Scientist: The target is a bacterial protein containing a DUF4365 domain, and the binder is a 77-residue minibinder.

Target sequence: MDDLTEEANPHFIHSTLRERIVEHVFVGEALRRLWQLGVTDVEVLRSEFDAGGYDLVMAQGRVTRHIQFKTKVVGGKTDEVKVSLKLMDKPSGCVVWIVVTPDLLFDHFLWFGAGPGEPLPDISAFAVARHSKGTAQGEKNARPGHRKVRITRFEQVSTLDAILLRLFGDLANAKGA

Starting binder: NIREQLREHLRETLPFIEGFLREVERQIEKLEAALARPGVSDAKRDKIRSLLDWFRRIRRILERLRDISEAWLAEVQ

Computed backbone of the complex, before any changes:
């Protein structure tokens, strides 16, 4: 009987590792940076359930962000992501697309979101995402609760400090308030 | 307390990295054993070596991230 794993596909394993470990590293780096900056009023809540199209809640002071993470390798061909309409219903939803080198060093970030305290920009008119084939329900291939968000909708952000600025606003003012 | 948030996060990150490291090491051992088998064609040997290079690179990356996370956990303790 042949090994069904077929000599472990390095692209699949690397992609799975990339997505999950990169998110863990980003959150660790973000918390450590906020600590270095003297920010003390930070909470992190991980979603362990389908909680509406996000991976994580980070709150700093009165700013609460519902964050959907995405990951890609610099130079990769991926040019869109699937985003749940439920993320629009959060007070300040956003998408952070983390772009890494092949060695998983942060290269830059792609930001899709509004200002702190403002909800995700409206994606309801974007192209509808699709289900995988062979659905048990035999419905259309559409996934009506999700939209495709093209990479051209994202703002390129060069540094962790700049992404923290998008997430929480000017931290010097927040600390001094 | 941001220190407590960071500490808790790192305590979740480290077992996650270590679990991935164990899986990567298992794959390396499997591929090394496959490479040692007699009768494997040169083309298949080259493919196995390419996969080994990938997994060994991933292992080095994970070891670096584990070491950094351990250092940060010690710092924030």
């Amino acid at each position: 009987m042949d090994d069904l794993t077929e000599e472990a596909n390095p692209h699949f394993i690397h992609s799975t590792l990339r997505e999950r470990i990169v998110e863990h590293v980003f959150v660790g780096e973000a918390l450590r940076r906020l600590w270095q900056l003297g920010v003390t009023d930070v909470e992190v809540l991980r979603s362990e359930f389908d909680a509406g199209g996000y991976d994580l809640v980070m709150a700093q002071g009165r700013v609460t962000r519902h964050i959907q993470f995405k990951t890609k390798v610099v130079g990769g061909k991926t040019d869109e992501v699937k985003v749940s309409l439920k993320l629009m219903d959060k007070p300040s939803g956003c998408v952070v697309w983390i772009v890494v080198t092949p060695d998983l060093l942060f290269d830059h970030f792609l930001w899709f979101g509004a200002g702190p305290g403002e909800p995700l920009p409206d994606i309801s008119a974007f192209a509808v995402a699709r289900h995988s084939k062979g659905t048990a329900q035999g419905e259309k291939n559409a996934r009506p609760g999700h939209r495709k968000v093209r990479i051209t909708r994202f703002e390129q952000v060069s540094t962790l400090d700049a992404i923290l600025l998008r997430l929480f606003g000017d931290l010097a003012n927040a600390k001094g308030a | 307390n941001i220190r407590e948030q960071l500490r808790e996060h790192l305590r979740e990150t480290l077992p996650f990295i270590e679990g991935f490291l164990r899986e990567v090491e298992r794959q390396i051992e499997k591929l090394e054993a496959a490479l040692a088998r007699p009768g494997v064609s040169d083309a298949k040997r080259d493919k196995i070596r390419s996969l080994l290079d990938w997994f060994r690179r991933i292992r080095r990356i994970l070891e670096r991230l584990r070491d950094i996370s351990e250092a940060w956990l010690a710092e924030v303790q």

What is the site like?

Colleague: It runs along the target's helical stretch from P10 to W35, bordered by a strand around V44 and a loop around D103. The binder lays two helices against it. All structures and binding effects here are inferred by computation, not observed.

Scientist: Taking the starting binder as the working design, do F16Y, F55I, R57I and L65Y together favour or disfavour binding?

Colleague: They are predicted to disfavour it strongly. Binder Y65 gains a hydrogen bond to the backbone of target L104, but Y16 keeps only target H24, losing R20 and I21. I55 hardly reaches the target, and I57 gives up the salt bridge to target D103. Any of these losses could contribute.

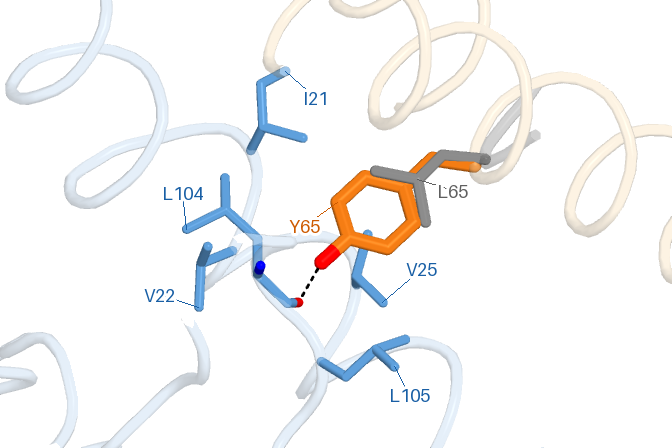
L65Y beside target I21, V25 and L104, with the old side chain gray, the new one orange and target residues blue. Throughout, dashed lines are the polar contacts of just the one model drawn; a bond that most other predictions lack is treated as absent in the text.

Scientist: Would R3W make a stronger or weaker candidate?

Colleague: Much weaker, the predictions suggest. Binder R3, at the start of the first helix, rests against target W35. With tryptophan there, no reliable binding arrangement emerges, so contacts cannot tell us why.

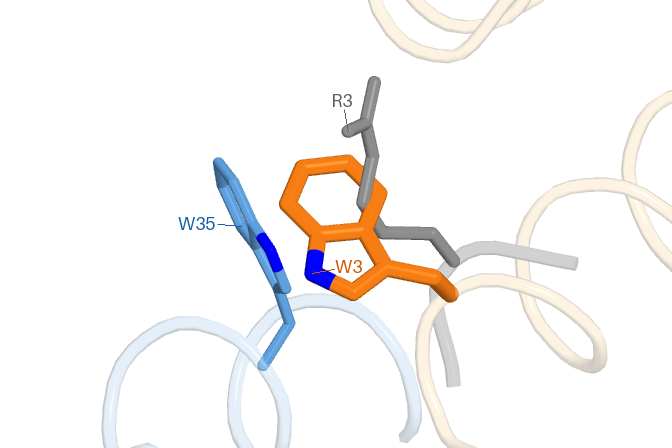
R3W and target W35.

Scientist: How would you characterise L6M, F55Q and I61V?

Colleague: Neutral: predicted binding is essentially unaltered, so the working design stays. Binder M6 covers target L31, R32 and W35 as leucine does, and V61 still meets target D103 and L104. Q55 trades packing on target A8 and I13 for a hydrogen bond to H14. The first two swaps preserve hydrophobic character, which may help explain the tolerance.

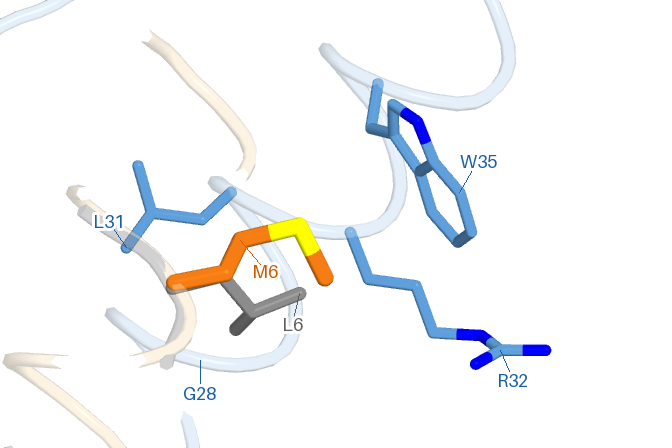
L6M among target L31, R32 and W35.

Scientist: Does W54Q, in the second helix, favour binding or disfavour it?

Colleague: It favours binding in the model, and joins the working design. Tryptophan lies against target P10 and H14, while glutamine keeps only P10, and binder F20 loses target L17. Those losses don't explain a gain. Perhaps a smaller, polar side chain sits more comfortably there.

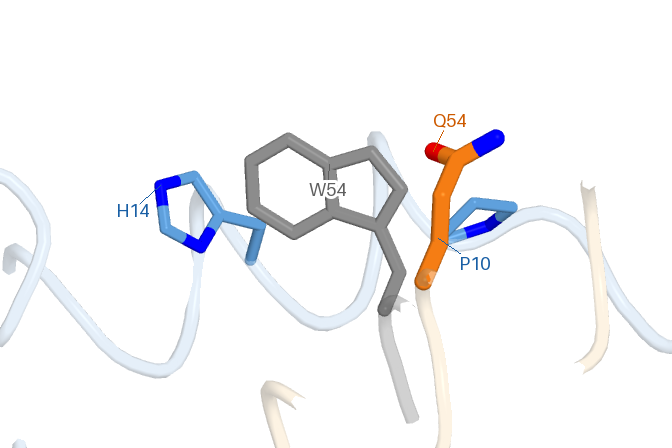
W54Q next to target P10 and H14.

Scientist: Is a variant with Q5F, E12N and L62I stronger or weaker?

Colleague: Weaker, by prediction. Binder F5 lies against the target strand but lacks glutamine's hydrogen bond to the V44 backbone. N12 loses the salt bridge to target R46, and I62 gives up target L17 for glancing contacts. The lost polar links are plausible causes, though neither is isolated.

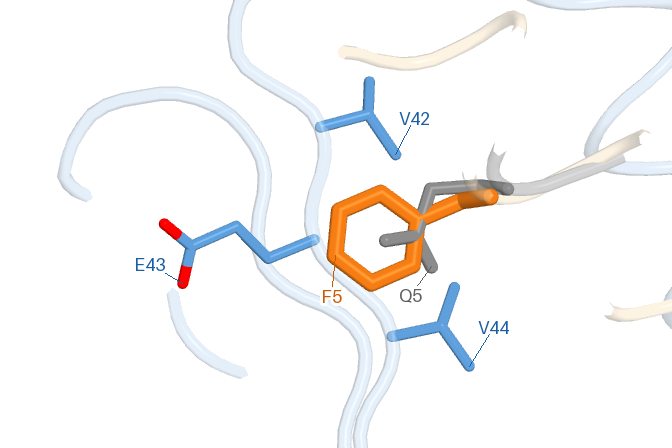
Q5F alongside target V42, E43 and V44.

Scientist: What is the effect of N1M, F55M and I61M?

Colleague: Very unfavourable: modelled binding suffers badly. Binder position 1 only grazes target T40 either way. M55 loses target A8, M61 loses target L104, and binder R64 no longer bonds to the backbone of target D103. Flexible methionines may hold the second helix less firmly.

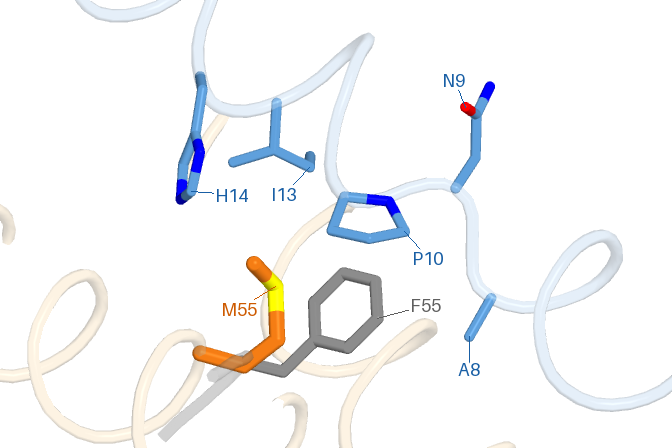
F55M near target A8, P10 and I13.

Scientist: Does W72K help or hinder binding?

Colleague: It is expected to hinder it. Binder W72, late in the second helix, spreads across target G28, E29 and R32. Lysine forms a salt bridge with E29 and still touches R32, but loses G28. An exposed charge pair, competing with water, probably cannot replace the broad ring.

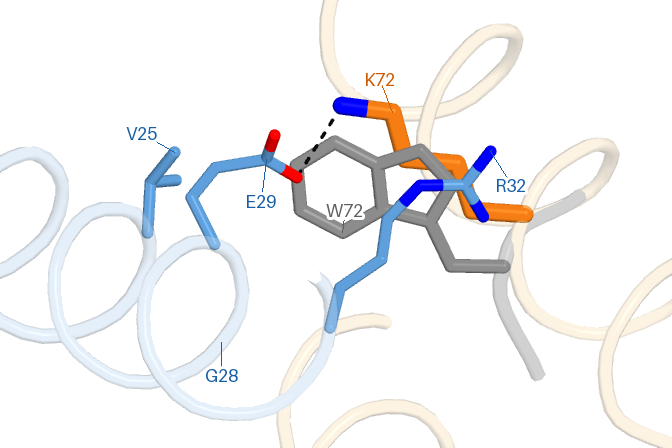
W72K facing target G28, E29 and R32.

Scientist: Would L6Y, F20Y, L31G and K47T give a stronger or weaker candidate?

Colleague: A far weaker one, the model says. Binder Y6 adds target W35 to its contacts, and Y20 shifts from target T16 to L17. However, G31 loses target A8, and T47 loses a faint contact with target T5. Glycine also tends to destabilise helices, but the blame cannot be assigned to one change.

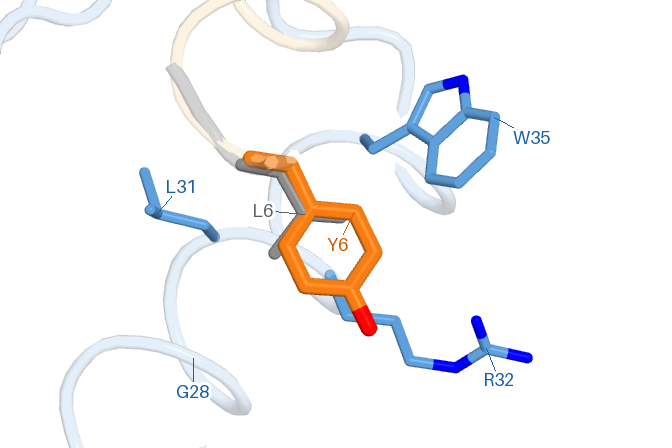
L6Y with target G28, L31, R32 and W35.

Scientist: Characterise T13D, E23H, K44E and W72Q together.

Colleague: Strongly unfavourable in the prediction, with no dependable model of the complex. In the working design, binder T13 hydrogen-bonds to target H24, E23 brushes I13, K44 touches M1, and W72 covers G28, E29 and R32. Losing that tryptophan again is suspect, but there are no reliable new contacts to examine.

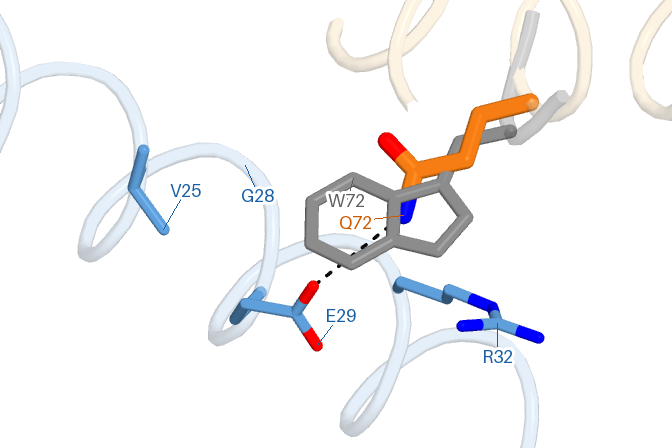
W72Q with target G28, E29 and R32.

Scientist: Do Q27M, Q54S, R64Y and V76I favour or disfavour binding?

Colleague: They disfavour it, as computed. Binder M27 adds target E7, and I76 stays on target W35. But S54 no longer reaches target P10, and Y64 loses the hydrogen bond to the target's D103 backbone, only skimming L105. Those losses may outweigh the extra packing.

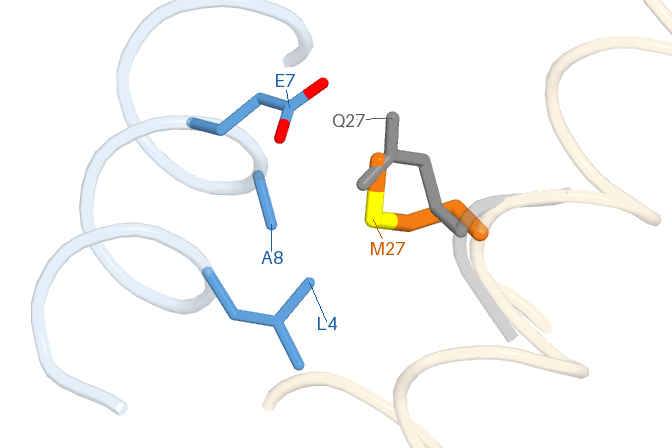
Q27M near target L4, E7 and A8.

Scientist: Is the L51D variant stronger or weaker?

Colleague: Neither; it is predicted to be equivalent, and leucine stays. Binder L51 touches target P10, whereas aspartate makes no lasting contact. Binder L31 and F55 also lose target A8. These contacts in the second helix's neighbourhood seem to contribute little.

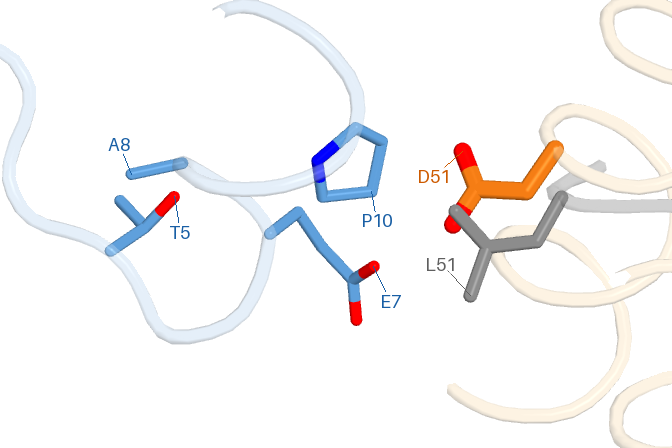
L51D near target T5, A8 and P10.

Scientist: What effect do I2V, Q5E, H9Q and F16L have, all in the first helix?

Colleague: A favourable one: predicted binding improves, and all four enter the working design. Binder V2 loses target V39 but gains L31 and a backbone-to-backbone hydrogen bond with T40. E5 keeps the bond to the target's V44 backbone and adds a salt bridge to R46. Q9 bonds to both backbone and side chain of target H24, retaining R46, while L16 preserves phenylalanine's contacts. The richer polar network may be responsible, though no change earns individual credit.

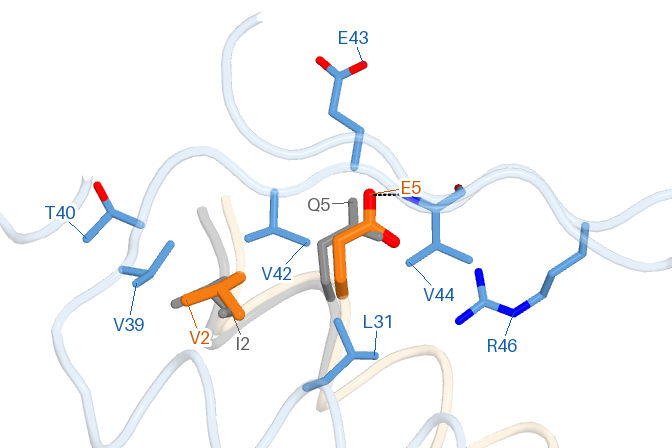
I2V and Q5E beside target L31, T40, V44 and R46.

Scientist: Do Q9Y, E12N and L51I favour binding or work against it?

Colleague: They work heavily against it in the model. Binder Y9 touches more of the target but loses the bond to the H24 backbone. N12 again forfeits the salt bridge to target R46, I51 loses target T5, and binder V2 loses target L31 and T40. The bulky ring may displace the first helix, although E12N could matter too.

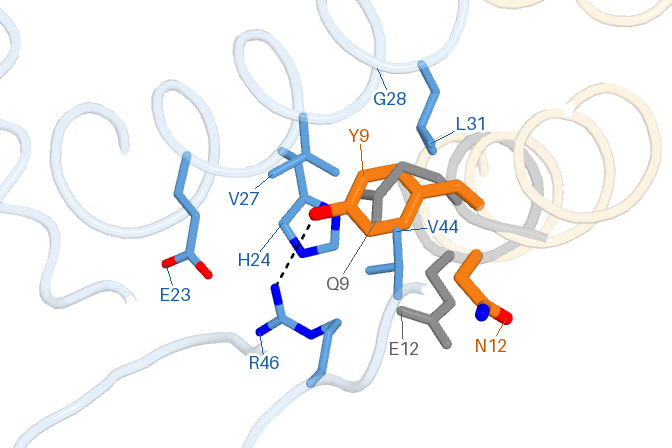
Q9Y and E12N near target H24, V44 and R46.

Scientist: Would I58M be a stronger or weaker candidate?

Colleague: About equal, by prediction, so isoleucine remains. In the second helix, binder M58 keeps target H14 and extends to L17. Either hydrophobic side chain seems adequate, and the longer reach brings no evident advantage.

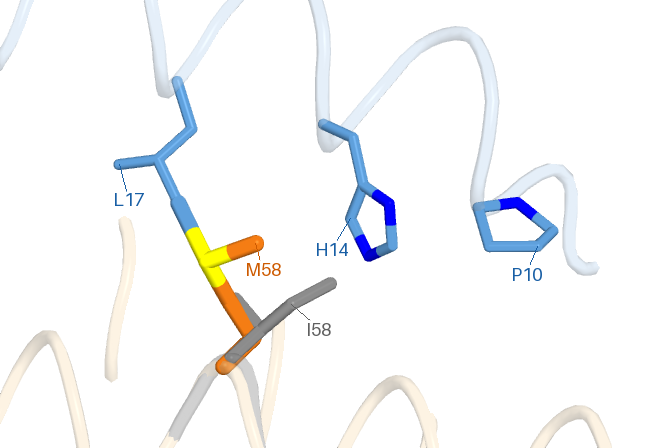
I58M beside target H14 and L17.

Scientist: How would you describe the effect of L16I, K44R and I68Q?

Colleague: Favourable: modelled binding improves, and the working design takes all three. Binder I16 keeps target I21 and H24 but drops R20. R44 preserves lysine's salt bridge to target D3, and Q68 just reaches target E29, where isoleucine has no stable contact. Binder L65 also gains target I21. These small shifts don't clearly account for the improvement.

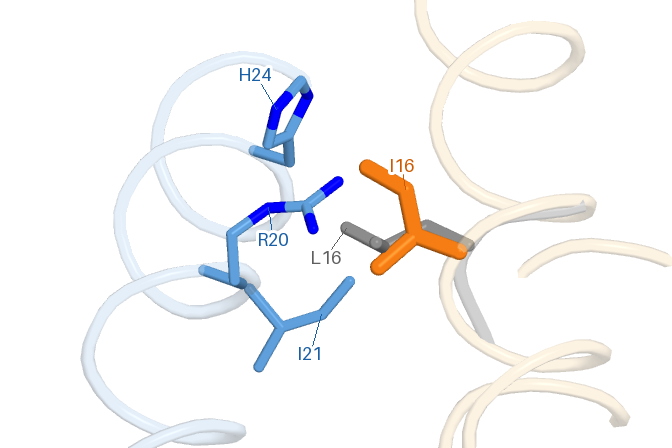
L16I against target R20, I21 and H24.

Scientist: Do E5V, I48F and I61F favour or disfavour binding?

Colleague: They are predicted to disfavour it sharply. Binder V5 loses target E43 and the hydrogen bond to the V44 backbone, while binder V2 loses its backbone bond to target T40. F48 gains target T5, and F61 exchanges target D103 for I21. The added rings apparently fail to offset a looser hold on the strand, or may themselves fit poorly.

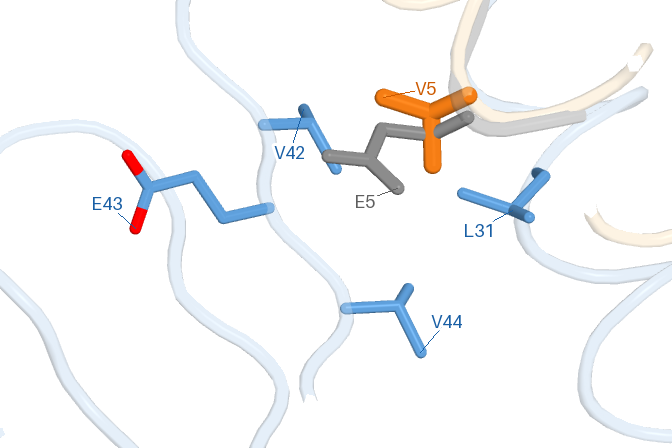
E5V beside target L31, E43 and V44.

Scientist: Which design is best overall?

Colleague: The one carrying I2V, Q5E, H9Q, F16I, K44R, W54Q and I68Q relative to the start. It is predicted to bind far better than the starting binder, and its interface is modelled with confidence.

Final sequence: NVREELREQLRETLPIIEGFLREVERQIEKLEAALARPGVSDARRDKIRSLLDQFRRIRRILERLRDQSEAWLAEVQ

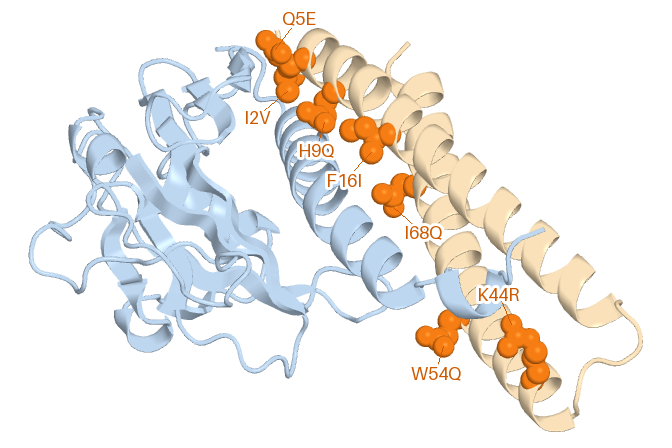
The final complex, with the target pale blue, the binder pale orange and side chains that differ from the start as orange spheres.

Scientist: So what does this target want from a binder?

Colleague: Along the first helix, the predictions favour compact hydrophobic side chains beside precise polar links. Binder V2 and L6 cover target L31 and W35, while I16 meets target I21 and H24. Position 5 seems to need glutamate or glutamine to bond with the target's V44 backbone. Binder Q9 links target H24 and R46, and E12 pairs with R46.

Along the second helix, they favour glutamine over tryptophan at 54, near target P10, and tryptophan at 72, over target E29 and R32. The best design also keeps hydrophobic residues at 55, 58 and 61, and arginines at 57 and 64 facing target D103. Position 51 tolerates aspartate, and 58 tolerates methionine.

The clearest changes to avoid are R3W and W72K, each unfavourable alone. With less certainty, because they come in groups, the predictions also discourage hydrophobic residues at 5, tyrosine at 9, asparagine at 12, and methionine or phenylalanine at 61. Extra contacts alone are a poor guide, especially when they cost a hydrogen bond to the target's backbone.